# Side-chain changes in an antibody Fv directed at gacHH

The target was Rho GTPase-activating protein gacHH from Dictyostelium discoideum.

Target sequence: SNKESLPFRRDVIEKVINHLRENSLDTEGIFRLSGNMESVRGIVKSFAHGEPNLSFEVHNISNALKHYLRSLDPPLIPYEFFLMLLDARKNEDAETIRNIFWKIPSDNRVVLTLLVDLMVKISENSNVNKMNSKNLSIVFGPTILKPRTPTLDRMALMTETQLQCGIIQTFIEDFHYIF

Starting Fv, with heavy (HC) and light (LC) chains each numbered sequentially: VH: EVQLVESGGDLVQPGGSLRLSCAASGFTFSSYWMNWVRQAPGKGLEWVSFISSDSSTIYYADSVKGRFTISRDNAKKSLYLQMTSLRAEDTAVYYCARGDWEYFDLWGQGTLVTVSS VL: EIVMTQSPATLSVSPGERATLSCRASQSVGSNLAWYQQKPGQAPRRLIYGASTRATGIPARFSGSGSGTEFTLTISSLQSEDFAIYYCQQYEDWPLTFGGGTKVEIK

Folding the sequences together gives this model.
Amino acid sequence: SNKESLPFRRDVIEKVINHLRENSLDTEGIFRLSGNMESVRGIVKSFAHGEPNLSFEVHNISNALKHYLRSLDPPLIPYEFFLMLLDARKNEDAETIRNIFWKIPSDNRVVLTLLVDLMVKISENSNVNKMNSKNLSIVFGPTILKPRTPTLDRMALMTETQLQCGIIQTFIEDFHYIF
Amino acid sequence: EVQLVESGGDLVQPGGSLRLSCAASGFTFSSYWMNWVRQAPGKGLEWVSFISSDSSTIYYADSVKGRFTISRDNAKKSLYLQMTSLRAEDTAVYYCARGDWEYFDLWGQGTLVTVSS
Amino acid sequence: EIVMTQSPATLSVSPGERATLSCRASQSVGSNLAWYQQKPGQAPRRLIYGASTRATGIPARFSGSGSGTEFTLTISSLQSEDFAIYYCQQYEDWPLTFGGGTKVEIK
């Protein structure tokens, strides 16, 4: 079978994020609730080909973005930053997290900024959409922050997952300091 | 029609292994975060483990880390708990619980695991 | 780990009277608190989430209040079906934790 590794397309991601900013802030369970699987797969394919098809119900679009980001290789946050960020989170060191963010390549930084800004806007409307920073961190933690070589140690994996989610939560809650 | 049905509870010896299953029906299983919660006889509720809708985020209670493995099969609408190195204190009714966010809006009737010392 | 402490362990109340159940968190959980009811031989049932929001289908006699570290479940006029054990649960941080329960029994 074909392991689906997809290319990073900044222009596609920006278009999708802008669409979601305009259409998802009042949507209950955005990024948490599933879409129609066949629709989602078709939308992801359109992202990969550079021609995003956004003529779908909003949950299909948000799930497609999630799946597209998960399929990037290298990931949105390049592999060399993984351990540095986890260590900074373990030490509760937001200043170091900020310093590491600014070392990420500029195209990735722009996309990450737009994505986290979307998460901030969603979380600010969580009374309506029910997605606060902790909920969004569960969705996006392992999705955009991944190791080059996944660990086989279950204890280490649990610790990594907790830290991955913590980093995304820090990005959302300290957005104006970090970004 | 919306329900969760646990199975696989049994009597096992300390150090043994057991796999619990939970079959979901009447709702879109792949959209929900899922949990295991246990209750020792005559005792309170203890959260055991969490798995996100696509299995990308998993958490465990400290009491079970390294011994229990949560998993799900969205195509089969099923949740699983693989238990190893079982101890007497693992004796409990194990509930499958659907998460609406991080609180539990649907519970199964439970399956009893007894670990005799 | 956030420790949830419920008091009293047992509350004896006459039908038609008010029951007040307390739940304290060892650190702030904001409003990320749920309450559950469990009757003998049954699975728990969600009553309250967000500290004060009643779940769909829960009678108005159940109300939740509080934020931070101190929370209260109030049953304003106990009915025969309300004699049960009640648990609070925080969902502010992992691991998710429950209180030890308050048994509400007939006086």

Every structure described here, and every gain, loss or lack of change in binding, was estimated by computation rather than measured.

## Candidate 1

HC p.Ser52Tyr in CDR-H2 was combined with LC p.Glu92Tyr and p.Leu96Pro in CDR-L3. The starting Fv had no reliable placement on the target, so the old residues had no assignable contacts. Predicted binding remained equally poor. The placement was still uncertain, and the starting Fv remained the parent sequence.

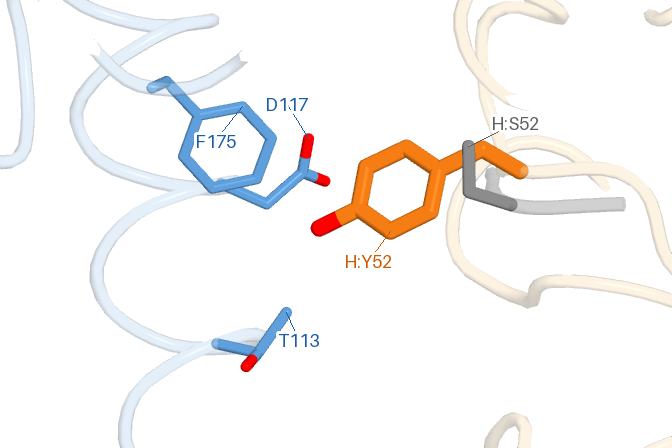
HC p.Ser52Tyr with target Thr113, Asp117 and Phe175, the old binder overlaid on the new pose (old side chain gray, new orange, target residues blue). Each close-up shows one of several predicted models, with close polar atoms joined by dashes; the discussion ignores those that don't recur across predictions.

## Candidate 2

LC p.Glu92Asp, p.Asp93Tyr and p.Leu96Pro altered three CDR-L3 residues whose contacts were likewise undefined. Predicted binding was unchanged. No dependable binding mode emerged, and the changes were dropped.

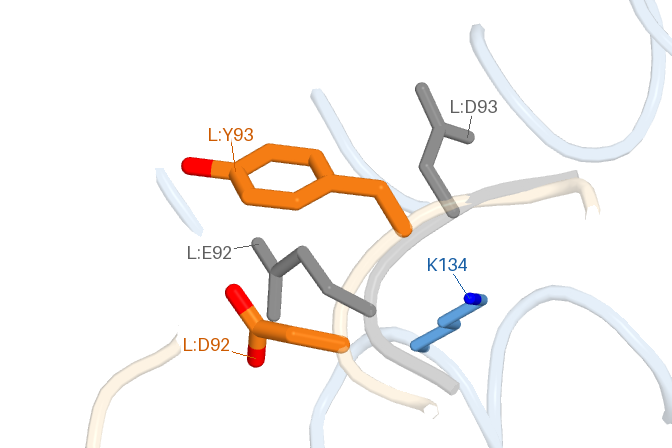
LC p.Glu92Asp and p.Asp93Tyr with target Lys134.

## Candidate 3

HC p.Ser53Asp and p.Thr57Val in CDR-H2 accompanied LC p.Glu92Tyr and p.Leu96Pro, again at positions without defined contacts. This was a better predicted binder and became the parent sequence.

HC Val57 packed against target Ile138, Pro142, Thr161 and Cys165, while HC Asp53 grazed target Arg32, Ser34 and Lys66. LC Tyr92 made a backbone hydrogen bond to target Lys134, and LC Pro96 had no consistent contact. Exchanging threonine's hydroxyl for a methyl plausibly suited the largely nonpolar helical patch around HC Val57, although no change was tested alone.

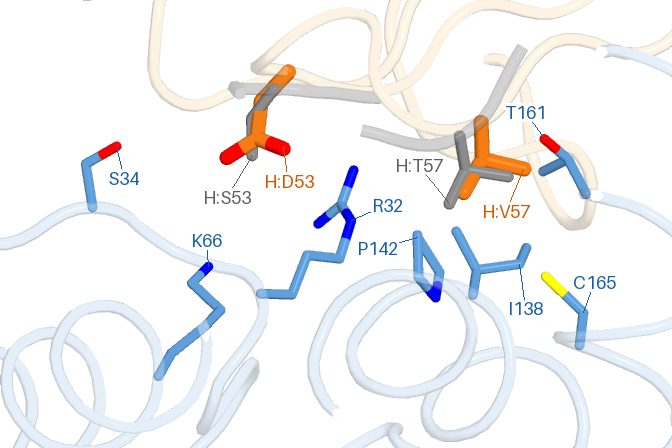
HC p.Thr57Val and p.Ser53Asp with target Arg32, Ser34, Lys66, Ile138, Pro142, Thr161 and Cys165.

## Candidate 4

HC p.Tyr32Gln in CDR-H1 was joined by HC p.Ser52Tyr and p.Val57Leu. HC Tyr32 had lightly touched target Arg32, HC Ser52 had brushed target Ile138, and HC Val57 had occupied the helical patch. Predicted binding was reduced, and the parent sequence was kept. The Fv could no longer be placed reliably. Leucine may have been too large for the patch, but either other change could have been responsible.

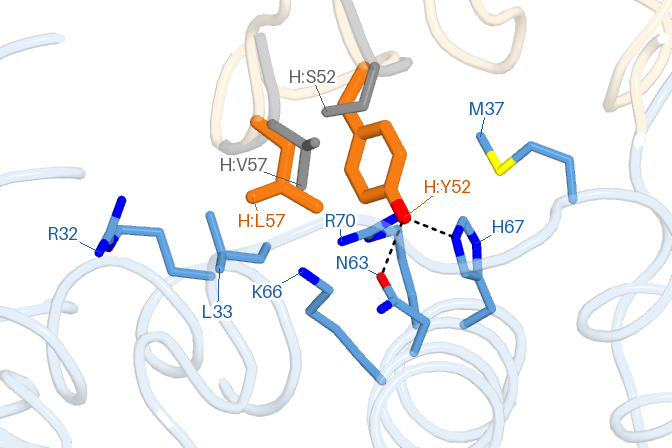
HC p.Val57Leu and p.Ser52Tyr, the old binder overlaid on the new pose, with target residues including Arg32, Leu33, Lys66 and Arg70.

## Candidate 5

Two reversions, HC p.Asp53Ser and p.Val57Thr, were combined with HC p.Tyr59Trp. These CDR-H2 residues had lain, respectively, near target Arg32, on the helical patch and against target Gln162. The set was predicted to impair binding and was discarded. With the pose uncertain, no new contacts could be assigned. Returning a hydroxyl to the patch was one possible cause, and the bulkier tryptophan another.

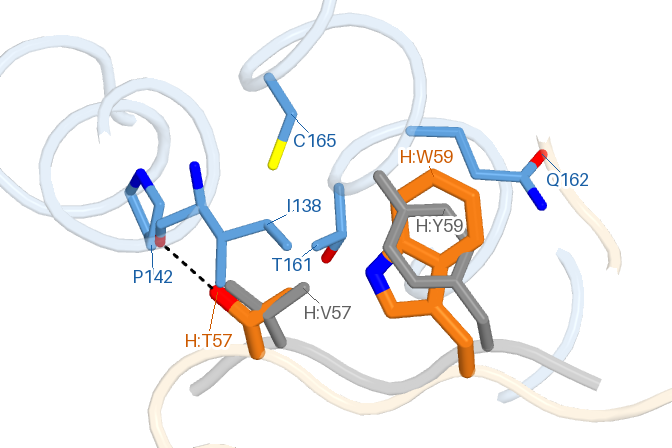
HC p.Val57Thr and p.Tyr59Trp with target Ile138, Pro142, Thr161, Gln162 and Cys165.

## Candidate 6

HC p.Asp53Ser, p.Ser55Asp and p.Val57Tyr all fell in CDR-H2. Of the old residues, only the valine had packed closely on the target. The candidate was a poorer predicted binder and was not retained. Like both earlier candidates that replaced HC Val57, it lost its defined pose. This suggested a preference for a small nonpolar side chain, though other changes were always present.

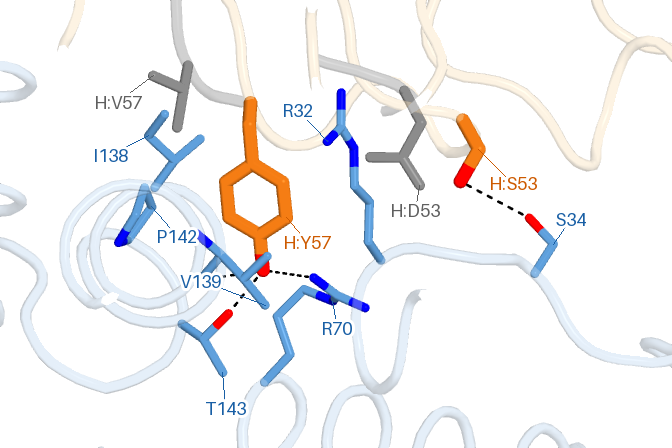
HC p.Val57Tyr and p.Asp53Ser with target residues including Arg32, Ser34, Ile138 and Pro142.

## Candidate 7

This candidate carried HC p.Ser31Thr in CDR-H1, HC p.Gly99Asp and p.Asp100Glu in CDR-H3, and LC p.Asn32Asp in CDR-L1. HC Ser31 had hydrogen-bonded to target Ser34. HC Asp100 had formed a salt bridge with target Arg32, which HC Gly99 only grazed, and LC Asn32 had brushed target Asn132. Predicted binding was greatly improved, and all four changes were carried forward.

HC Asp99 took over the salt bridge, and both it and HC Glu100 made backbone hydrogen bonds to target Arg32. LC Asp32 hydrogen-bonded to target Asn132, whereas HC Thr31 kept only a light contact. HC Trp101 shifted from target Lys134 onto Glu28, Gly29 and Arg32, and LC Asp93 also ceased packing on that lysine. Fuller engagement of the target's Arg32 loop probably contributed, but the individual effects could not be separated.

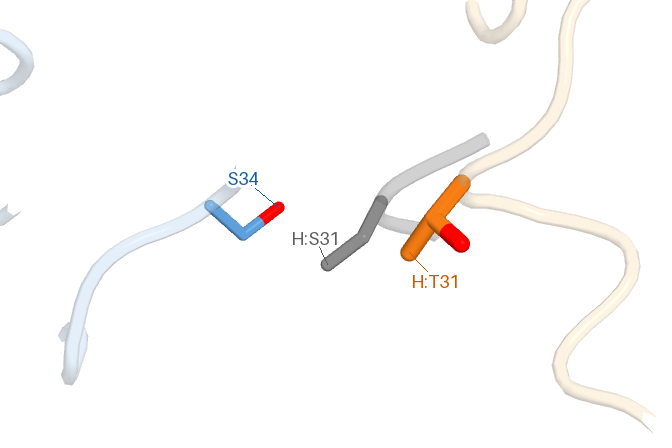
HC p.Ser31Thr with target Ser34.

## Candidate 8

HC p.Asn35His (CDR-H1), p.Asp54Ser and p.Ser55Gly (CDR-H2) were combined with LC p.Gly30Lys (CDR-L1) and p.Tyr91Trp (CDR-L3). Only LC Tyr91 had reached the target, skimming Asn132 and Lys134. The changes were predicted to stabilize the complex slightly and entered the parent sequence.

LC Trp91 packed against target Lys134, its larger ring perhaps better covering the lysine's aliphatic stem. The other four residues made no stable contact, but indirect effects were possible. HC Ile58 gained packing on target Met158 and a backbone hydrogen bond to Gln162. Lost packing on target Val139 and lost hydrogen bonds to Arg32 and the Asn135 backbone may have limited the benefit.

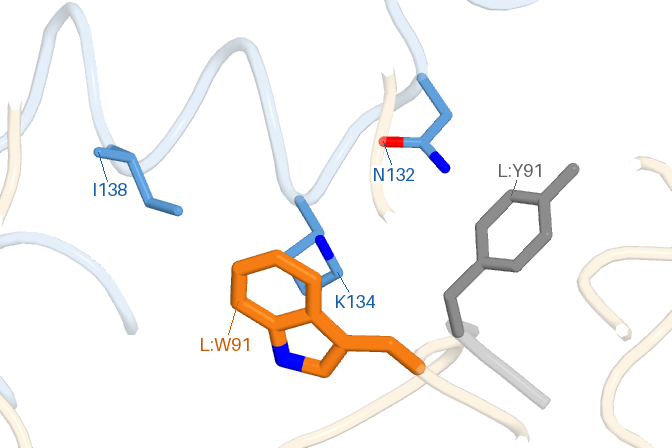
LC p.Tyr91Trp with target Asn132, Lys134 and Ile138.

## Candidate 9

HC p.Ser54Asp in CDR-H2 and LC p.Gly50Tyr in CDR-L2 replaced residues without persistent target contacts. Predicted binding was essentially unchanged, so neither was kept. LC Tyr50 lay against target Lys130, HC Asp54 stayed unengaged, and hydrogen bonds appeared elsewhere to target Glu28 and Arg154. These added contacts brought no evident advantage.

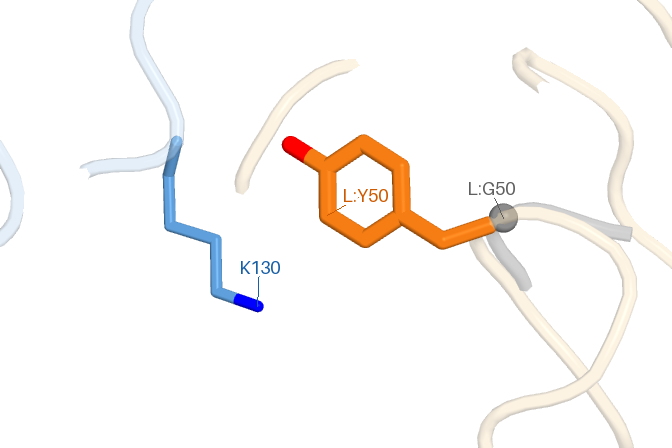
LC p.Gly50Tyr with target Lys130.

## Candidate 10

HC p.Gly66Asp altered a framework residue in marginal contact with target Met155. Predicted binding stayed about the same, and the parent sequence stood. The aspartate's contact was equally marginal, consistent with a tolerant peripheral position. HC Val57 lost some packing and HC Glu102 a hydrogen bond, without apparent cost.

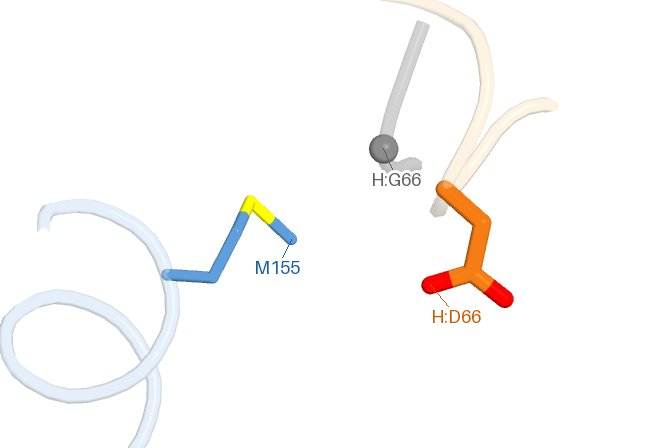
HC p.Gly66Asp with target Met155.

## Candidate 11

HC p.Thr31Gln lengthened a CDR-H1 side chain that had just reached target Ser34. The change was predicted to be roughly neutral and was not adopted. Glutamine made the same faint contact, its amide apparently finding no partner.

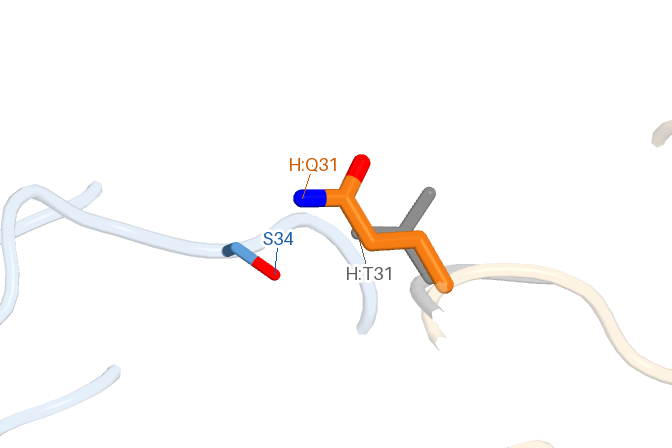
HC p.Thr31Gln with target Ser34.

## Candidate 12

LC p.Lys30Arg exchanged one basic residue for another at a CDR-L1 position with no lasting target contact. It was predicted to destabilize the complex, and lysine was retained. Arginine did not engage the target either. HC Thr31 packed more closely on target Ser34, but HC Ile58 lost its contacts with target Met158 and Gln162. A shift in pose may have been involved, as local contacts did not explain the result.

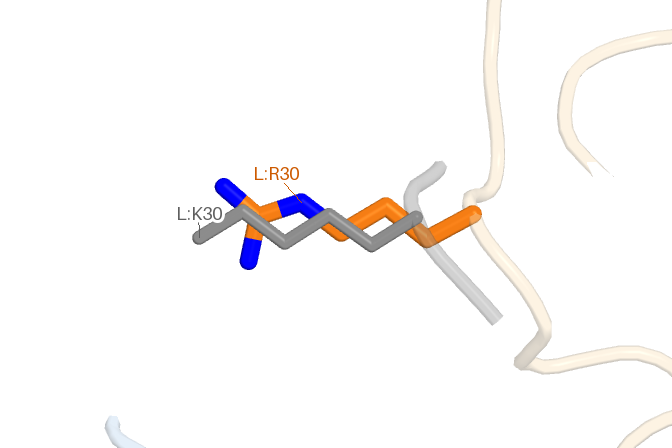
LC p.Lys30Arg, with no target residue near enough to be drawn.

## Candidate 13

HC p.Gly66Asp returned alongside HC p.Glu102Asp and p.Tyr103Ala in CDR-H3. HC Glu102 had hydrogen-bonded to target Asn132 and Asn135, formed a salt bridge with Lys134, and packed on Lys134 and Asn135. HC Gly66 had grazed target Met155, and HC Tyr103 had no regular contact. The result was a far better predicted binder, which became the parent sequence.

HC Asp102 preserved the hydrogen bonds and salt bridge without the packing. HC Asp66 remained peripheral and HC Ala103 unengaged. LC Asp93 gained a hydrogen bond to target Gln169, while HC Trp101 left target Arg32. Since HC p.Gly66Asp alone had been neutral, the CDR-H3 pair was the likelier cause. A shorter acid may have held the same partners with less flexibility, or removing the tyrosine may have let the loop settle. The contacts alone did not account for so large a gain.

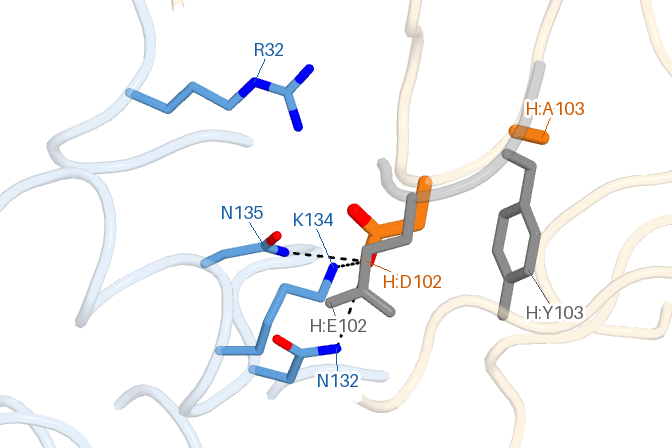
HC p.Glu102Asp and p.Tyr103Ala with target Arg32, Asn132, Lys134 and Asn135.

## Candidate 14

HC p.Trp33Tyr replaced a CDR-H1 ring that had rested against target Arg32, Asn135 and Ile138. Predicted binding was reduced, and tryptophan stayed.

Tyrosine kept two of these contacts but lost target Asn135. The salt bridge from HC Asp99 to target Arg32 disappeared, as did the hydrogen bonds from HC Asp102 to target Asn132 and from LC Asp93 to target Gln169. New interactions, including a salt bridge from HC Asp53 to target Arg32, evidently did not compensate. The broader indole probably helped hold the surrounding polar network in register.

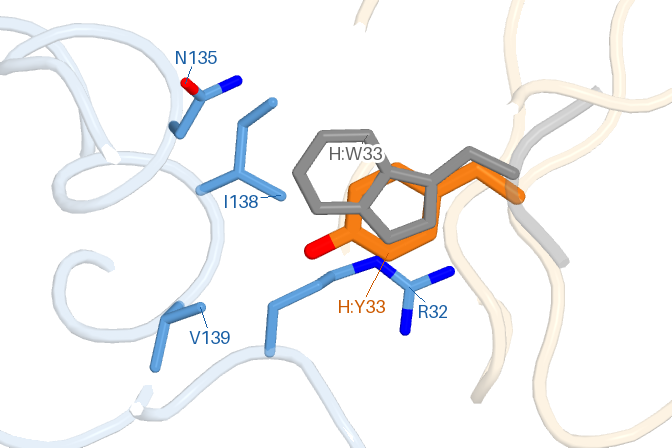
HC p.Trp33Tyr with target Arg32, Asn135, Ile138 and Val139.

## Candidate 15

LC p.Ser31Thr added a methyl group to a CDR-L1 residue lacking sustained target contact. Predicted binding was effectively unchanged, and the parent sequence was kept. Threonine brushed target Asn127, and HC Ile70 gained a backbone hydrogen bond to target Arg154, both presumably too peripheral to matter.

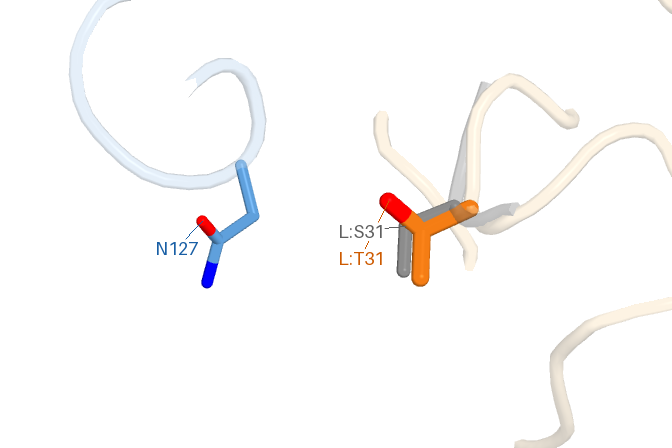
LC p.Ser31Thr with target Asn127.

## The resulting Fv and the preferences of gacHH

Candidate 13 was the best design overall, combining its own changes with those of candidates 3, 7 and 8. It had a confidently modelled interface and was a far better predicted binder than the starting Fv.

Final sequence: VH: EVQLVESGGDLVQPGGSLRLSCAASGFTFSTYWMHWVRQAPGKGLEWVSFISDSGSVIYYADSVKDRFTISRDNAKKSLYLQMTSLRAEDTAVYYCARDEWDAFDLWGQGTLVTVSS VL: EIVMTQSPATLSVSPGERATLSCRASQSVKSDLAWYQQKPGQAPRRLIYGASTRATGIPARFSGSGSGTEFTLTISSLQSEDFAIYYCQQWYDWPPTFGGGTKVEIK

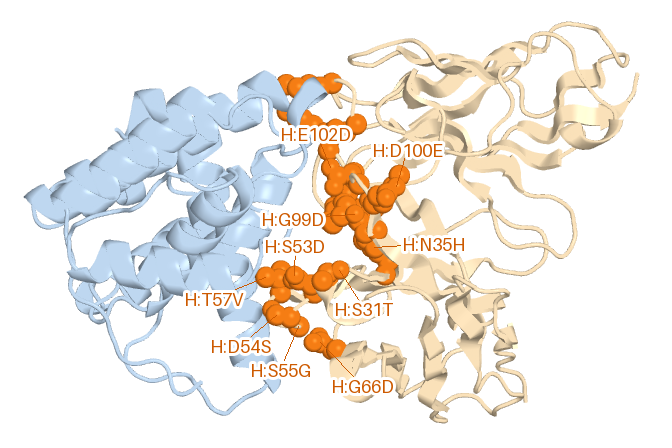
The whole final complex, with the target pale blue, the binder pale orange and side chains differing from the start as orange spheres.

The predictions favored short acidic side chains facing the target's basic and amide groups: HC Asp99 at target Arg32, HC Asp102 at target Asn132, Lys134 and Asn135, and LC Asp32 at target Asn132. Large aromatics supplied the packing. HC Trp33 and Phe50 and LC Trp91 and Trp94 gathered around target Ile138, while HC Trp101 covered target Glu28, Gly29, Leu33 and Lys130.

On the helical patch, the favored designs carried the small, nonpolar HC Val57. Beside it, HC Ile58, Tyr59, Tyr60 and Thr69 extended the interface across target Arg154, Met158 and Gln162.

The predictions argued against tyrosine at HC position 33, arginine at LC position 30 and, less certainly, polar or larger residues at HC position 57. They gave no reward for extra contacts at the rim, and favored preserving the aromatic core and its neighboring salt bridges.